# Editing a minibinder against a Rhodococcus MmcQ/YjbR family DNA-binding protein

Target sequence: MAHPVRFDDDDALLRRVRELALGFPGAAEKVSHGRPQFFTTKTFAVYGATVKGDHHSSRWARSLQFLPDPDEHDALVGDTRFFVPAYWGPAGWLGLDLTVAEPDWDEVRELIDMSYRRTATRRLVAELDARS

Starting binder: PETARDILAKMSREEVRRFALENGKDPDEAAAGVARALGFSSADESQEVMLVLMDLFGEDELAALFE

Predicted starting complex, target first:
């Protein structure tokens, strides 16, 4: 089934997220459900998110979805830049709105790193650790 | 062992639609409800069901089922 494209490939924020995500060991990109997804065996980051209860909204079109550590979830969502996305939220995923202010790309990298470590195999995480 | 995706793949699109509607009042509840009805209890398994529903219907049709 063809899903509507929900992103602009020339989006500078997408290009920065893509650069960061594809720097992780074994990372690849696919378009799934109209959004860029970054994955190894499992998806660890998604660019763009759907507003719960309003799937036509473009409010979160320029955002990063990621899977935080469970211990971090409530603290992160207490910051208004973060939100609980439709579809992925029940599994513990959060979104970061990249349009609220100039993104702190060190923060974004750390959020992707946290999600990567929750989803990638132990071998890939060991490879990541060997790089630092 | 047979996954939720494997079980749902054996069902027709209309059977899955009906099953989702029977098990929740929105897509998120339906995914969790379907997973539970198939005997699965983890968040990973509920997310797998959600991804199957999104693959099968797309976001627009999936949202419209519950309107």
């Amino acid at each position: 089934m063809a899903h509507p494209v929900r992103f602009d490939d020339d989006d500078a924020l997408l290009r920065r997220v893509r650069e960061l995500a594809l720097g992780f060991p074994g990372a690849a990109e696919k378009v799934s459900h109209g959004r860029p997804q970054f994955f190894t065996t499992k998806t660890f980051a998604v660019y763009g998110a759907t507003v719960k209860g309003d799937h036509h909204s473009s409010r979160w079109a320029r955002s990063l979805q990621f899977l935080p550590d469970p211990d971090e979830h409530d603290a992160l969502v207490g910051d208004t830049r973060f939100f609980v996305p439709a579809y992925w939220g029940p599994a513990g995923w959060l979104g970061l709105d990249l349009t609220v202010a100039e993104p702190d790309w060190d923060e974004v990298r750390e959020l992707i790193d946290m999600s990567y470590r929750r989803t990638a195999t132990r071998r890939l995480v060991a490879e990541l650790d060997a790089r630092s | 062992p047979e996954t939720a995706r494997d079980i749902l793949a054996k069902m027709s699109r209309e059977e899955v639609r009906r099953f989702a509607l029977e098990n929740g009042k929105d897509p998120d509840e339906a995914a969790a409800g379907v997973a539970r009805a198939l005997g699965f209890s983890s968040a990973d398994e509920s997310q797998e069901v959600m991804l199957v529903l999104m693959d099968l219907f797309g976001e627009d049709e999936l949202a419209a089922l519950f309107e």

All structures and outcomes here are computed predictions, not laboratory measurements.

## Round 1: E67Q

The binder's last residue, Glu67, only grazes target His55. With E67Q, the prediction comes out level with the starting design, which remains the parent. Gln67 finds no lasting partner, and binder Asp60 loses its salt bridge to target Arg6 and its packing against His55, apparently at little cost.

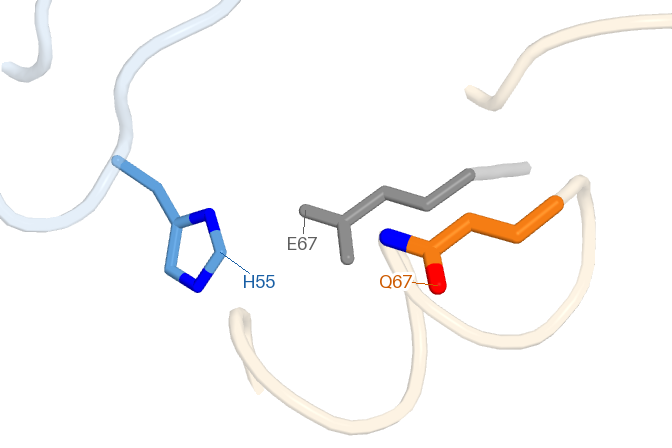
E67Q near target His55, with the old side chain gray, the new one orange and target residues blue. Throughout, dashed lines are the polar contacts of just the one model drawn; the description keeps to bonds found in a majority of the models.

## Round 2: D55E

D55E lengthens a helix 4 aspartate that lies against target His33 and hydrogen-bonds to it. The variant comes out behind in the prediction and cannot be placed reliably on the target. Since the charge is unchanged, reach probably matters here.

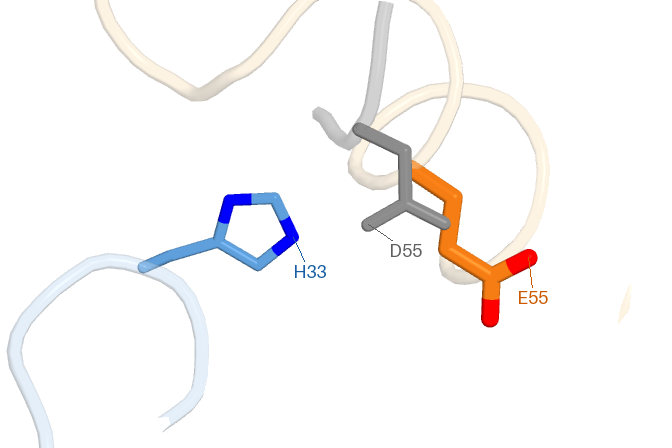
D55E beside target His33.

## Round 3: E59L

Glu59, in binder helix 5, forms a salt bridge with target Arg6, hydrogen-bonds to Thr50 and rests against Tyr87. E59L ties with the parent and is not kept. Leu59 contacts target Arg6, His33 and Tyr87, with a backbone hydrogen bond to Tyr87, while binder Asp60 loses its hydrogen bond to target His55. The new packing may offset the lost polar contacts.

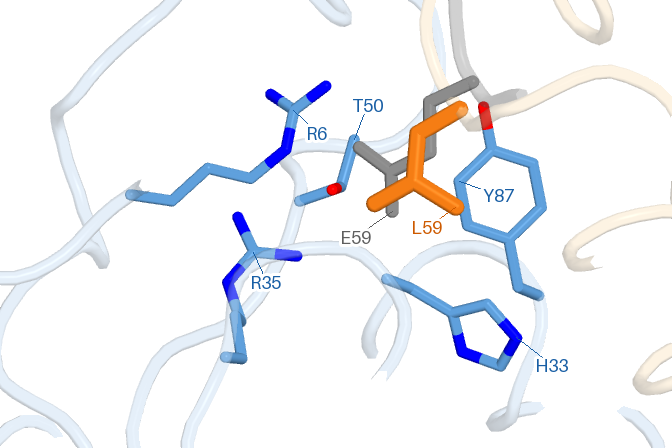
E59L among target Arg6, His33, Arg35, Thr50 and Tyr87.

## Round 4: E67D

E67D shortens the terminal glutamate that brushes target His55. The prediction hardly moves, and the parent stays. Like glutamine, aspartate makes no stable contact, suggesting that this position contributes little.

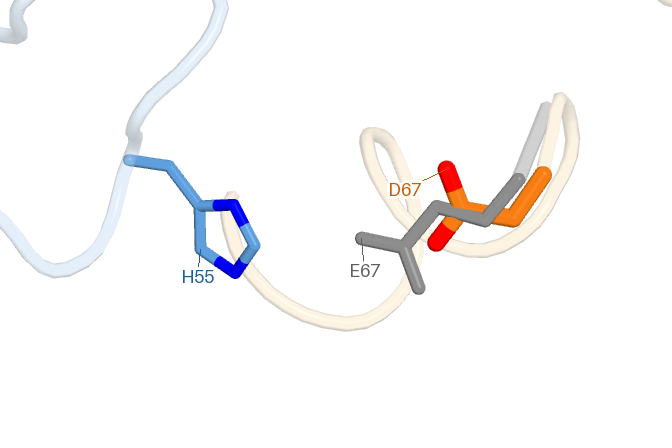
E67D near target His55.

## Round 5: A32E and M54Y

A32E adds charge at a helix 3 position with no regular target partner, and M54Y replaces a helix 4 methionine lying against target His33 and Tyr87. The pair falls behind the parent, with an uncertain binding mode. A rigid ring may fit poorly where flexible methionine sits, though either edit could be responsible.

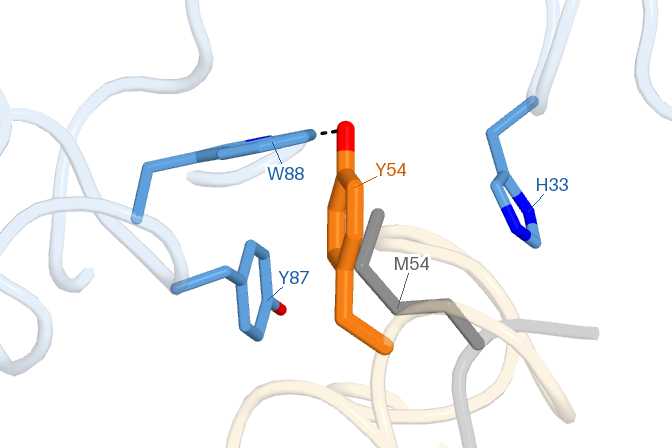
M54Y with target His33, Tyr87 and Trp88.

## Round 6: E48G and L56K

In helix 4, E48G removes a side chain with no lasting target contact, and L56K replaces one that skims target Met1. The result is a draw, so neither is kept. Gly48 and Lys56 stay just as peripheral, which may explain the tolerance. Binder Glu59 gains contact with target His55, while binder Pro27 loses target Tyr87 and binder Asp60 loses its salt bridge.

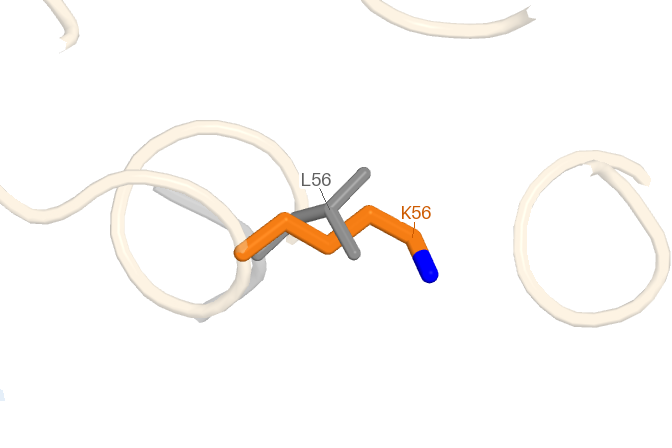
L56K, with no target residue near enough to draw.

## Round 7: L51M and G58P

L51M changes a helix 4 leucine resting on target Trp88, and G58P changes a loop glycine that lightly touches target Met1 and His3. Together they come out ahead in the prediction, giving a new parent.

Met51 reaches target His33 as well as Trp88, and Pro58 lies against target Met1 and Ala2. Binder Met54 adds packing and a backbone hydrogen bond with target His3. Binder Glu59 gains packing with target His55, while binder Asp60 loses that packing and its salt bridge. Methionine's reach and proline's stiffening of the loop could both help, but their effects cannot be separated.

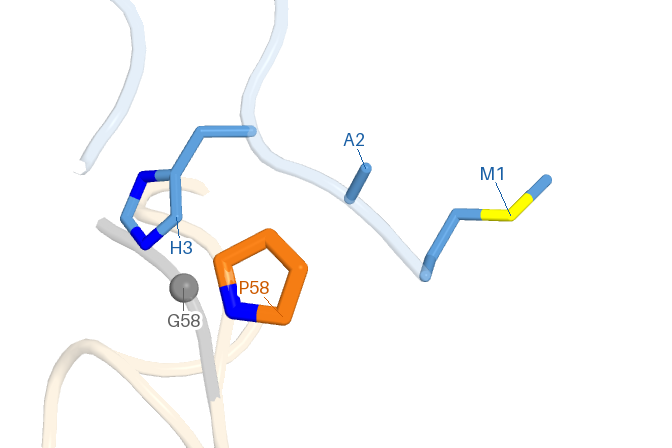
G58P beside target Met1, Ala2 and His3.

## Round 8: M50Y and E61Y

M50Y replaces a helix 4 methionine that leans on target Tyr87, and E61Y replaces a helix 5 glutamate grazing target Met1. This variant lands far behind the parent, with no dependable placement. Crowding at Tyr87 is plausible, although E61Y may share the blame.

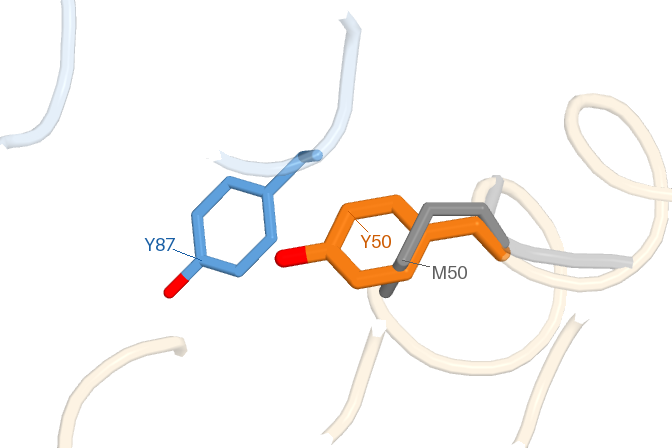
M50Y near target Tyr87, with the variant laid onto the parent's pose.

## Round 9: D28S and M51L

D28S alters a helix 3 aspartate that forms a salt bridge with target Lys52, hydrogen-bonds to the Tyr87 backbone and touches Pro90. M51L restores leucine where methionine spans target His33 and Trp88. The prediction puts the pair far behind and leaves the complex unresolved. Because the starting design accommodates Leu51, losing Asp28 seems the larger problem.

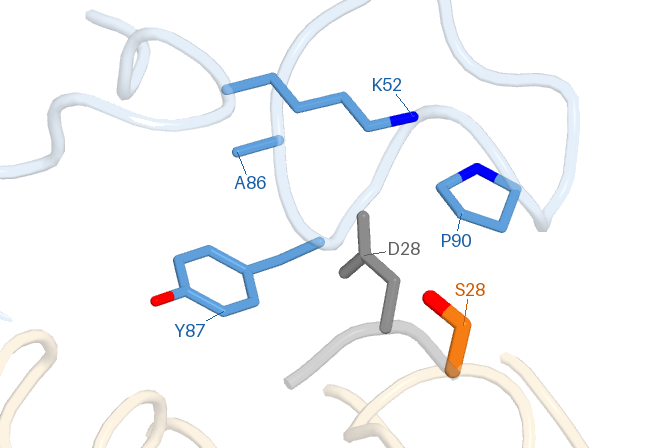
D28S with target Lys52, Ala86, Tyr87 and Pro90.

## Round 10: D26N

D26N neutralizes a loop aspartate that has no persistent target contact. It comes out behind. Asn26 also lacks a partner, but binder Asp28 loses its hydrogen bond to target Tyr87, and binder Met54 its packing with target His3. Binder Glu59 gains packing with target Thr50, and binder Asp60 a hydrogen bond to target His56. The cost may therefore be indirect.

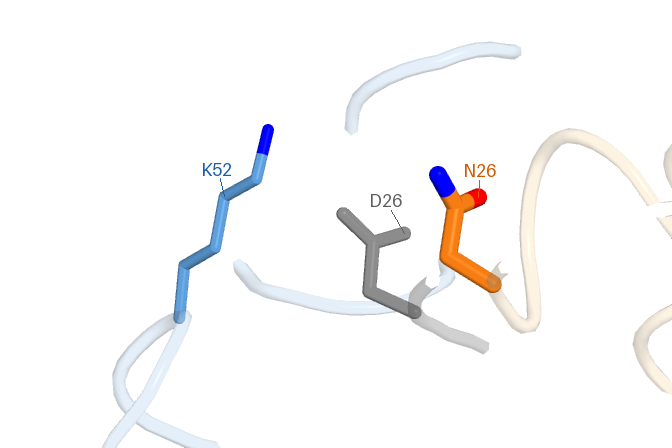
D26N near target Lys52.

## Round 11: L65I

L65I moves the side-chain branch of a helix 5 leucine that makes no sustained contact with the target. The variant comes out far ahead in the prediction and becomes the parent. Ile65 stays off the interface too. Binder Asp60 gains a hydrogen bond to target His56, but that also happens with D26N, so the contacts do not explain the gain.

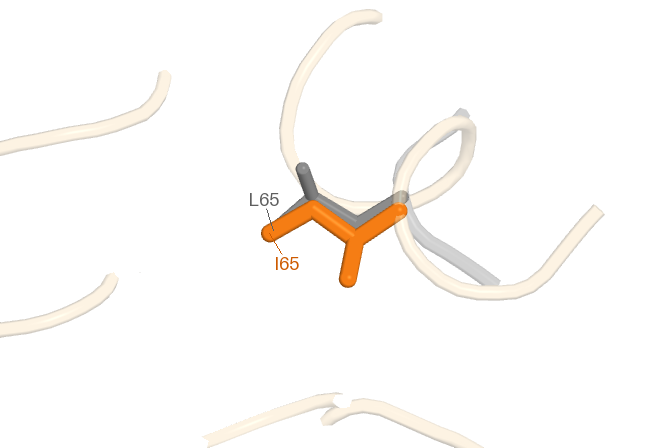
L65I, with no target residue within drawing range.

## Round 12: D26Q and E59Q

D26Q replaces the loop aspartate, which now brushes target Lys52. E59Q neutralizes the glutamate that pairs with target Arg6, hydrogen-bonds to Thr50 and Tyr87, and touches His55. The pair finishes far behind, its docking uncertain. Lost charge may matter, but uncharged Leu59 is tolerated in round 3 whereas D26N is not, so the salt bridge cannot be singled out.

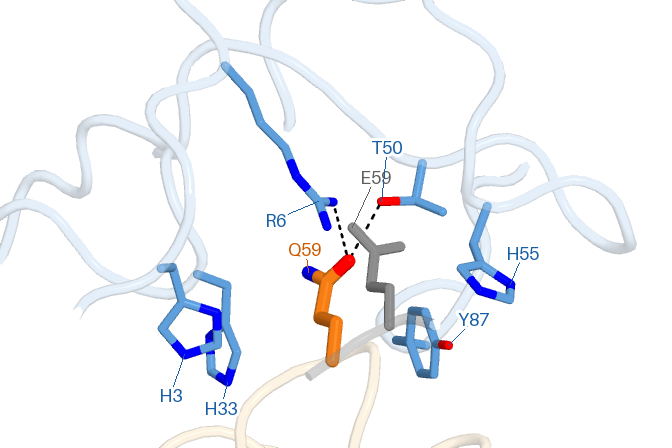
E59Q amid target residues including Arg6, Thr50, His55 and Tyr87.

## Round 13: D60N

Asp60, in binder helix 5, hydrogen-bonds to target His55 and His56, and D60N makes it an amide. This edit alone drops the design far behind, without a trustworthy pose. Asparagine has a similar size but loses the charge and trades an acceptor for a donor, so the histidines probably favor a carboxylate.

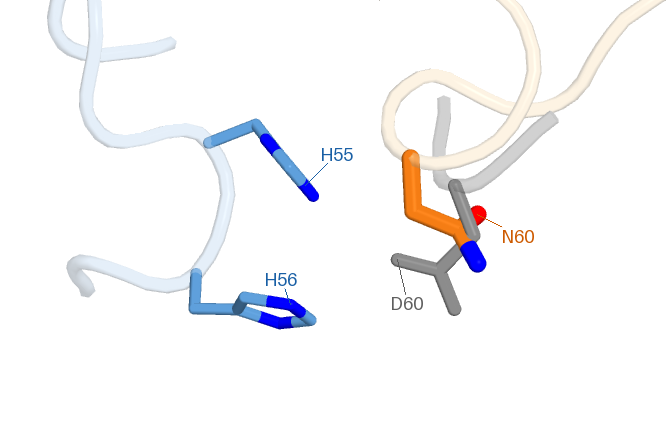
D60N beside target His55 and His56.

## Round 14: D28L

D28L puts a nonpolar side chain where aspartate engages target Lys52, Pro90 and the Tyr87 backbone. It trails far behind in the prediction, and no clear binding mode emerges. Leucine's side chain can form neither the salt bridge nor the hydrogen bond. A need for those contacts would also fit round 9.

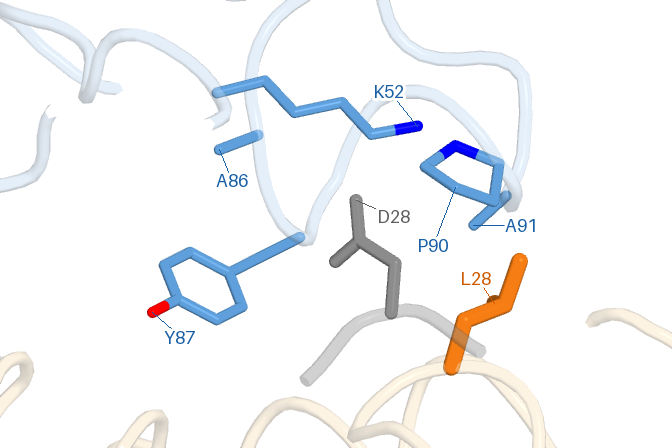
D28L with target Lys52, Ala86, Tyr87, Pro90 and Ala91.

## Round 15: M54Y and E61D

M54Y replaces the methionine now nestled among target His3, His33 and Tyr87, while E61D shortens the glutamate skimming target Met1. The design comes out far behind and cannot be positioned with confidence. Both variants carrying Tyr54 lose ground, which suggests a poor fit for the ring, though neither isolates it.

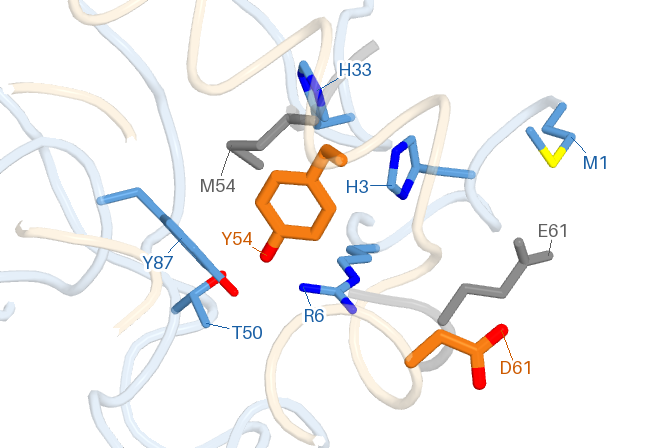
M54Y and E61D with target residues including Met1, His3, His33 and Tyr87.

## Round 16: P27W and P58Y

P27W replaces the helix 3 proline against target Tyr87, and P58Y the loop proline against target Met1, Ala2 and His3. The prediction leaves this pair far behind, with the arrangement of the chains in doubt. Added bulk or lost backbone rigidity at either site could be the cause.

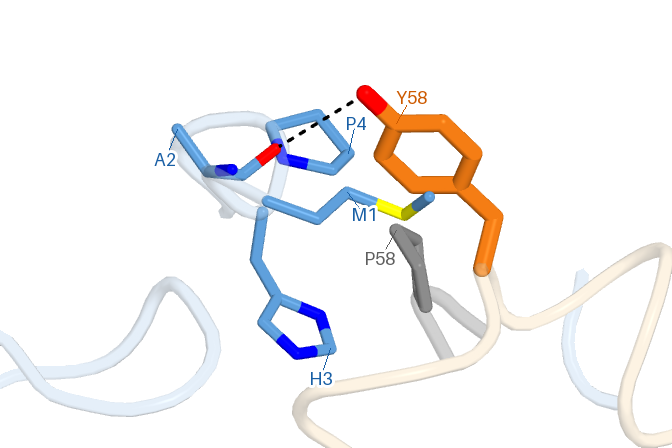
P58Y beside target Met1, Ala2, His3 and Pro4.

## Round 17: Q47L

Q47L replaces a helix 4 glutamine lying against target Trp88 and Ala91. It comes out ahead and is kept. Leu47 has the same partners, binder Ala43 now meets target Ala91, and binder Met51 renews its contact with target His33. Leucine probably suits this nonpolar patch better than an amide, which is costly to remove from water.

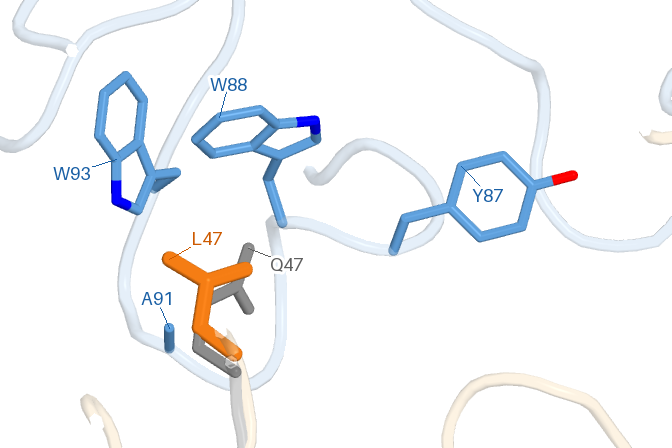
Q47L with target Tyr87, Trp88, Ala91 and Trp93.

## The final design and what the target wants

The best design carries Q47L, L51M, G58P and L65I. It comes out far ahead of the start in the prediction, with a confidently modelled interface.

Final binder: PETARDILAKMSREEVRRFALENGKDPDEAAAGVARALGFSSADESLEVMMVLMDLFPEDELAAIFE

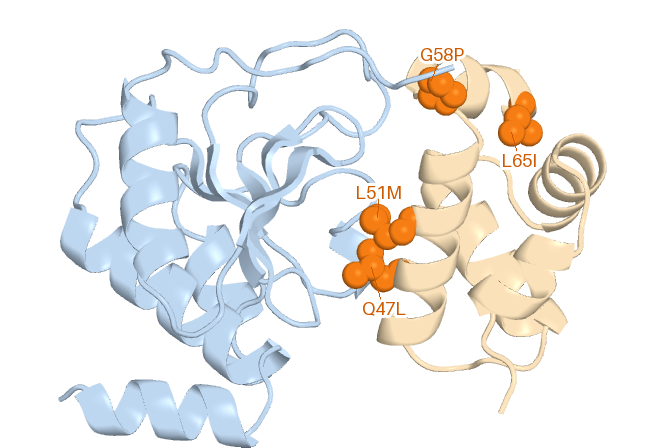
The final complex, with the target pale blue, the binder pale orange and the changed side chains as orange spheres.

The predictions favor a nonpolar face on binder helix 4: leucine at 47 against target Trp88 and Ala91, and flexible methionines at 50, 51 and 54 around target His33, Tyr87 and Trp88. Compact prolines at binder positions 27 and 58 meet target Tyr87 and the target's N-terminus, respectively.

Around this face, they favor binder Asp28 for target Lys52 and the Tyr87 backbone, binder Asp55 for target His33, and binder Asp60 for target His55 and His56. Binder position 59 accepts glutamate or, in the starting design, leucine. Binder Asp26 and Ile65 are preferred despite having little or no target contact.

The predictions argue against removing the carboxylate at 28 or 60, or lengthening it at 55. They also disfavor large aromatics at 27, 50, 54, 58 and 61, although that evidence comes only from paired edits.